Interviewer: How does a binder cover exposed hydrophobic side chains when lysines, arginines and glutamates lie among them? That is the problem at this mostly helical site on a STAS/SEC14 domain-containing protein from Polyangium.

The target is: MQHDTPHIVAIGPAHRLTFEPPDLVVLSWNGEVEPEHMRAFYDVLADVSGGRQLLVLLDMTRTIEPGSKTRKMAVEDPRTQLMGALALVNASFRMRVIVTMMDKAVSIFRGQTRRTTCFDDERAAREWLATQRPHLSRIDLASAS

The starting minibinder, 63 residues long, is: QSEEEEDEFDKYWDLMDEVADVAEKIYKKFKKMNDKEIQGKLEKALMELVDAAMERFAEEMFQ

Modelled complex:
Amino acid sequence: MQHDTPHIVAIGPAHRLTFEPPDLVVLSWNGEVEPEHMRAFYDVLADVSGGRQLLVLLDMTRTIEPGSKTRKMAVEDPRTQLMGALALVNASFRMRVIVTMMDKAVSIFRGQTRRTTCFDDERAAREWLATQRPHLSRIDLASAS
Amino acid sequence: QSEEEEDEFDKYWDLMDEVADVAEKIYKKFKKMNDKEIQGKLEKALMELVDAAMERFAEEMFQ
């Protein structure tokens, strides 16, 4: 995948991902997120990363809380490590608690502390993510092959 | 055997749902307060408490 070209990726019938080179992924979870949608999201992350972590903005305005199977897959897939910084926009308080607990599980499974922050405004989220860019590291998933 | 290991994961995710449910009930009571500064501080404190409690629990379950 060419890292220089912004593009839009559909995930399932309702979700939308926009890649903004070189390292920003903006994802709208619209409705329920199934395990296959999360897997497709991780496929895109791996495709655009070029071996480095990414900045991820999740627009959760219309998100239905993911079920336990989707949450488990999201934590256990090693590609979760590609999210170096994660901004949640318009997440409900309940979703903020759930993501916090998922971050703890990721930290234990992967030994990696991901920085996650919640915002009520996309502009603020983008500004914060830009401050996180210097902390992105290289991730070598090729050893799994 | 492998089904028993999945049961431990299910217990963690069930606990996650219970913690989120309680935290949401408390949050809704804070949200009814008519003082945005105090409400903000209480929300931050609640999230810090959730974070600290679950950090220790996750370490014990997933060592």

Designer: It lays two helices across the site. Every structure and effect on binding here is computed, not measured experimentally.

Interviewer: What happens with M16->K/E24->L, in the binder's first helix?

Designer: M16 rests against target R71, M101 and M102, while E24 forms a salt bridge with target R94. Predicted binding is weaker, so the start remains the working design. The variant cannot be placed reliably, but lysine beside target R71 may be repelled.

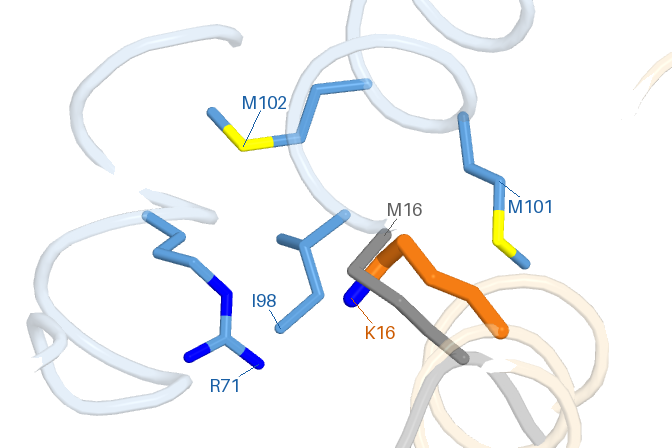
M16->K near target R71, M101 and M102, with the old side chain gray, the new one orange and target residues blue. Here and below, any dashes link polar atoms that lie close in one sampled model; a bond that most other predictions lack is treated as absent in the text.

Interviewer: And W13->G/E24->R?

Designer: W13 lies against target K72 and V75, and E24 pairs with target R94. Predicted affinity falls sharply, and neither substitution stays. No dependable pose emerges. Glycine may cost packing and helix stability, and arginine may repel R94.

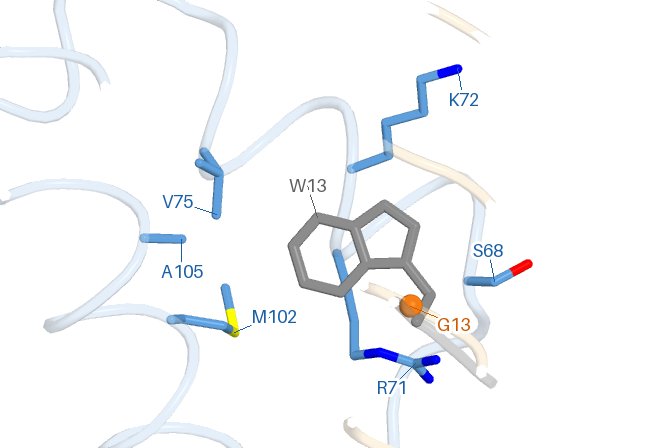
W13->G near target K72 and V75.

Interviewer: What about W13->I alone?

Designer: Replacing that same tryptophan is predicted to strengthen binding, and this becomes the working design. I13 contacts target S68, R71 and K72, with a backbone hydrogen bond to R71, while binder F9 now reaches target V75. A smaller hydrophobic side chain probably lets the helix settle better.

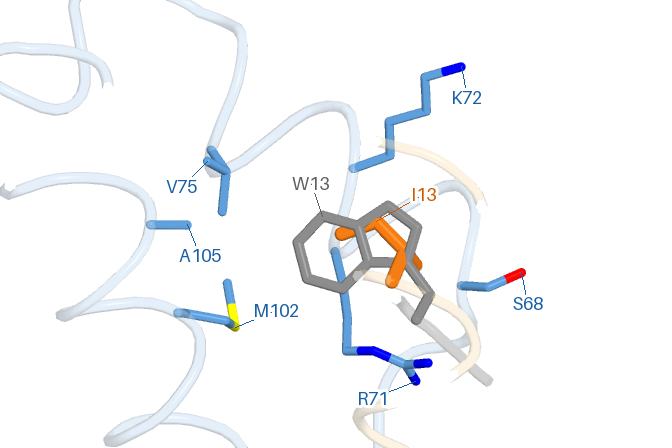
W13->I near target S68, R71, K72 and V75.

Interviewer: In the second helix, what does D51->E/E55->D do?

Designer: Both original acids pair with target K104, and D51 also touches target T100. Predicted binding is about the same, so the working design stands. E51 retains only T100, while D55 keeps its salt bridge. One acid may be enough for K104.

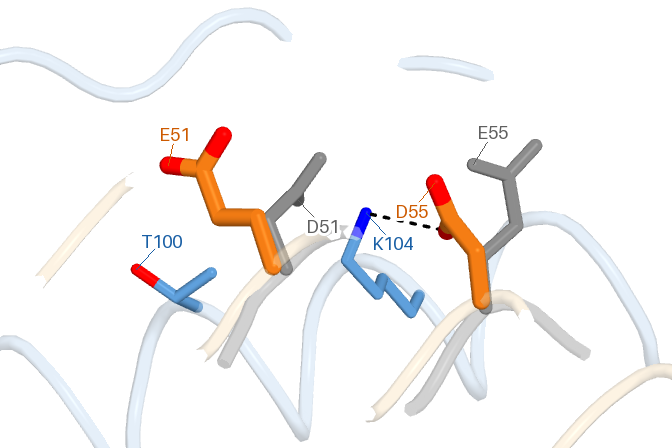
D51->E/E55->D near target T100 and K104.

Interviewer: How does M16->R/D21->E fare?

Designer: M16 sits on target M101 and M102, and D21 pairs with target R94. Predicted binding is much weaker, and the variant is dropped. Its placement is uncertain. I suspect the positive charge near target R71, though the longer acid could contribute.

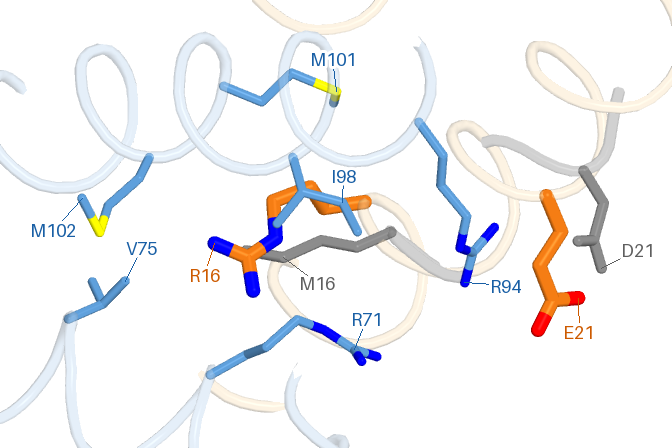
M16->R/D21->E near target R71, R94, M101 and M102.

Interviewer: And F9->L/K44->E?

Designer: F9, in the first helix, touches target K72, V75 and E76; K44, in the second, has no consistent partner. Predicted affinity rises, and both substitutions carry forward. L9 keeps the same neighbors, and E44 has no stable contact in this variant. Leucine may fit better, but the contacts don't explain the gain.

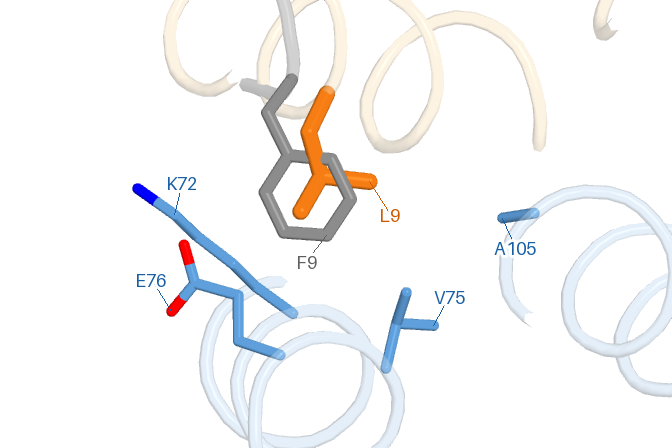
F9->L near target K72, V75 and E76.

Interviewer: What comes of Q1->L/M16->E?

Designer: Q1, at the binder's tip, grazes target F109, and M16 lies on target M101 and M102. The pair is predicted to be harmless, but isn't adopted. L1 meets target E76, F109 and R110, while E16 keeps M101 and bridges to target R71. Either gain might offset lost methionine packing.

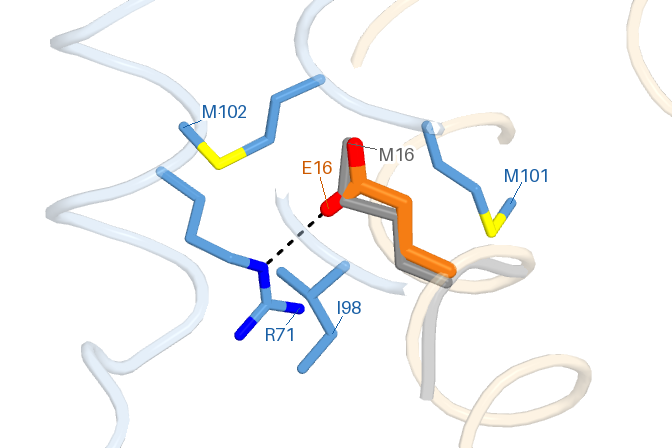
M16->E near target R71, M101 and M102.

Interviewer: What about I13->A/E55->R?

Designer: I13 contacts target S68, R71 and K72, and E55 pairs with target K104. This is predicted to weaken binding, so both originals stay. A13 keeps the backbone hydrogen bond but loses the packing, and R55 puts positive charge beside K104. Either could be responsible.

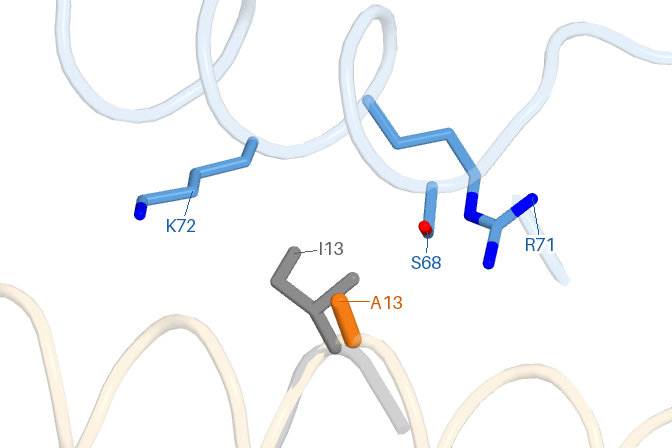
I13->A near target S68, R71 and K72.

Interviewer: And L9->E by itself?

Designer: L9 nestles against target K72, V75 and E76. Predicted affinity falls steeply, so leucine stays. E9 touches target F109 and forms a salt bridge with target R110, but lies near the negative E76. The bridge apparently cannot repay that repulsion and the lost hydrophobic contact.

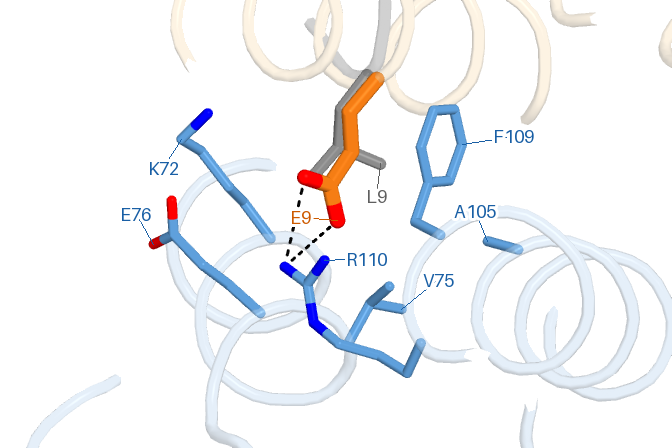
L9->E near target V75, E76, F109 and R110.

Interviewer: What does E24->M/M47->L do, with one substitution in each helix?

Designer: E24 pairs with target R94, and M47 covers target F93, R96 and V97. Predicted binding is much stronger, making this the working design. M24 lies against both F93 and R94, and L47 keeps its predecessor's partners. Elsewhere, binder Y12 gains a hydrogen bond to the target's A105 backbone, binder M16 and A23 reach target R71 and V97 respectively, and binder A20 loosens from target R94 and I98. Covering F93 may be worth more than the salt bridge, though neither substitution is isolated.

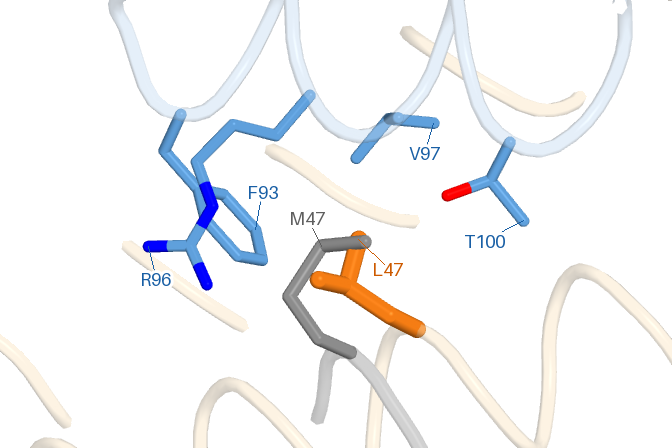
M47->L near target F93, R96 and V97.

Interviewer: How about Q1->M/Y27->H?

Designer: Q1 now brushes target E76 and R110, while Y27, in the first helix, leans on target F93. The pair is predicted to be helpful and joins the working design. M1 settles against target E76 and F109, and H27 keeps F93. The added packing at the tip is a plausible cause, but histidine may contribute.

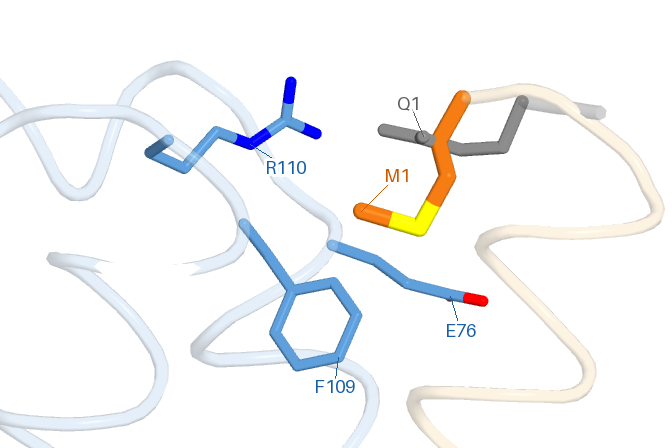
Q1->M near target E76, F109 and R110.

Interviewer: And M16->Q/A58->V?

Designer: M16 now contacts target R71, I98, M101 and M102; A58, in the second helix, just reaches target I108. This is predicted to be very harmful and is discarded. Q16 hydrogen bonds to R71 but packs only against M101, and V58 meets I108. Binder Y12 loses its bond to target A105, and binder E55 its packing against target K104. Lost hydrophobic contact at 16 may matter, or valine may shift the helices.

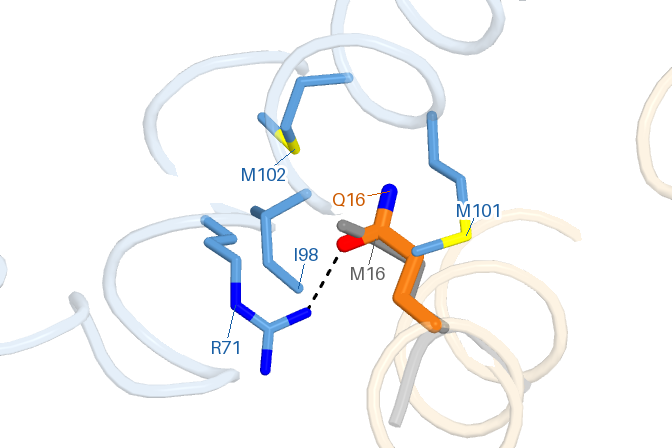
M16->Q near target R71, I98, M101 and M102.

Interviewer: What happens with A20->L/E55->Q?

Designer: A20, in the first helix, skims target R94, V97, I98 and M101, and E55 pairs with target K104. Predicted affinity is essentially unchanged, and neither is kept. L20 presses against R94, V97 and I98, but binder M16 loses I98 and binder D21 its bridge to R94. Q55 hydrogen bonds to K104, perhaps standing in for the salt bridge.

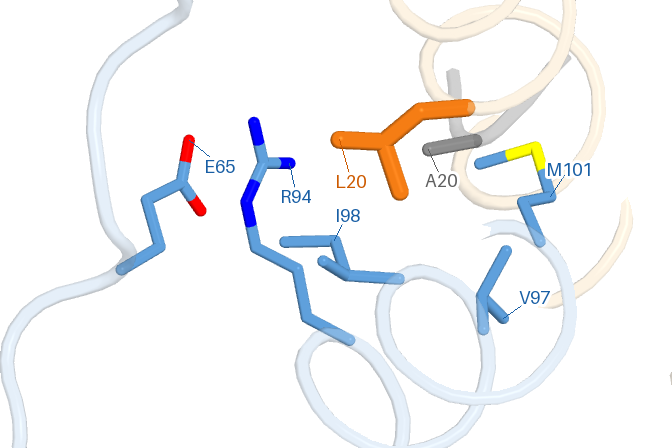
A20->L near target R94, V97 and I98.

Interviewer: And A20->L/D51->A?

Designer: A20 starts with those same light contacts, and D51 pairs with target K104. The variant is predicted to be neutral, leaving the working design as it is. L20 makes the same trade, and A51 hardly reaches target T100 and K104. The bridge from 51 seems dispensable here, with binder E55 present.

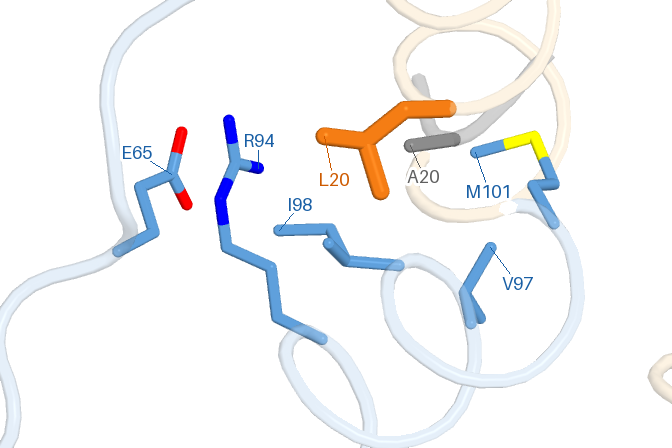
A20->L beside target R94, V97, I98 and M101.

Interviewer: What does A20->L do alone?

Designer: Replacing only that lightly engaged alanine leaves predicted binding about level, so A20 stays. Leucine again meets target R94, V97 and I98 at the expense of contacts from binder M16 and D21. The gains and losses probably cancel.

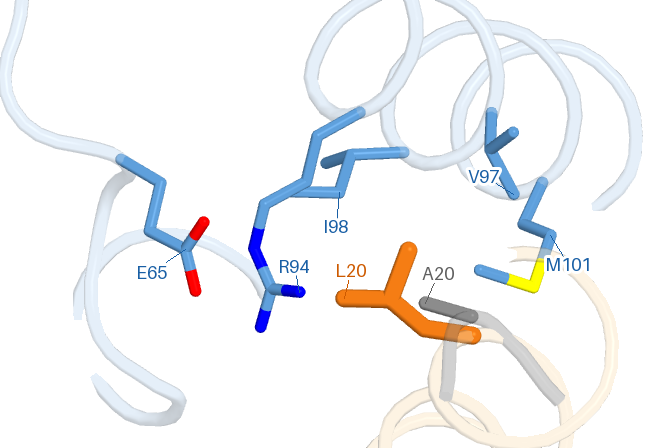
A20->L near target E65, R94, V97 and I98.

Interviewer: How does L9->F/E43->Q fare?

Designer: L9 touches target K72, V75, E76 and F109. E43, in the second helix, lies against target F93 and pairs with target R96. Predicted affinity falls a long way, and neither is retained. F9 keeps leucine's neighbors, but Q43 loses the bridge and only grazes F93. Binder M1 loses target E76, binder E8 loses target F109, and binder Y12 loses its bond to target A105, although binder A20 and A58 gain packing. The ring may displace nearby residues, the missing bridge may matter, or both.

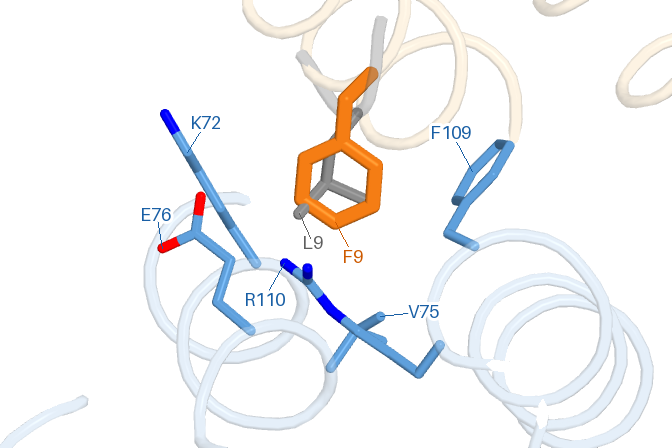
L9->F near target K72, V75, E76 and F109.

Interviewer: Which design comes out best overall?

Designer: The one carrying Q1->M/F9->L/W13->I/E24->M/Y27->H/K44->E/M47->L. Its predicted binding is much stronger than the start's, and its interface is modelled with confidence.

Its sequence is: MSEEEEDELDKYIDLMDEVADVAMKIHKKFKKMNDKEIQGKLEEALLELVDAAMERFAEEMFQ

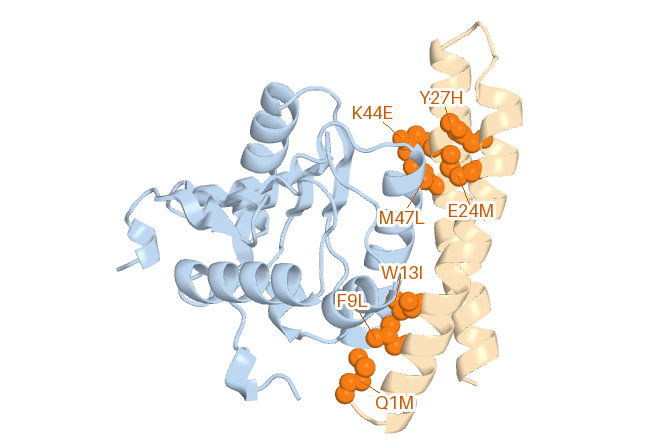
The whole final complex, with the target pale blue, the binder pale orange and side chains that differ from the start as orange spheres.

Interviewer: So what does this target want from a binder?

Designer: The predictions favor medium-sized hydrophobic side chains along the first helix: leucine at 9 against target V75, isoleucine at 13 against target R71 and K72, and methionine at 16 against target I98, M101 and M102. Lysine and arginine have long nonpolar stems, so they offer packing as well as charge. Binder M24 and L47, favored as a pair, join H27 around target F93. At the other end, binder M1 and Y12 cover target F109, and Y12 also hydrogen bonds to the target backbone.

Acids border this strip in the final model: binder D10 pairs with target K72, D17 with target R71, D21 with target R94, E43 and now E44 with target R96, and D51 and E55 with target K104. The pair at K104 tolerates some change, and extra bulk at binder position 20 brings no predicted gain.

The clearest thing to avoid is glutamate at binder position 9. With less certainty, because the substitutions come in pairs, the predictions also disfavor glycine or alanine at 13, positive charge at 16, 24 or 55, and the combinations M16->Q/A58->V and L9->F/E43->Q.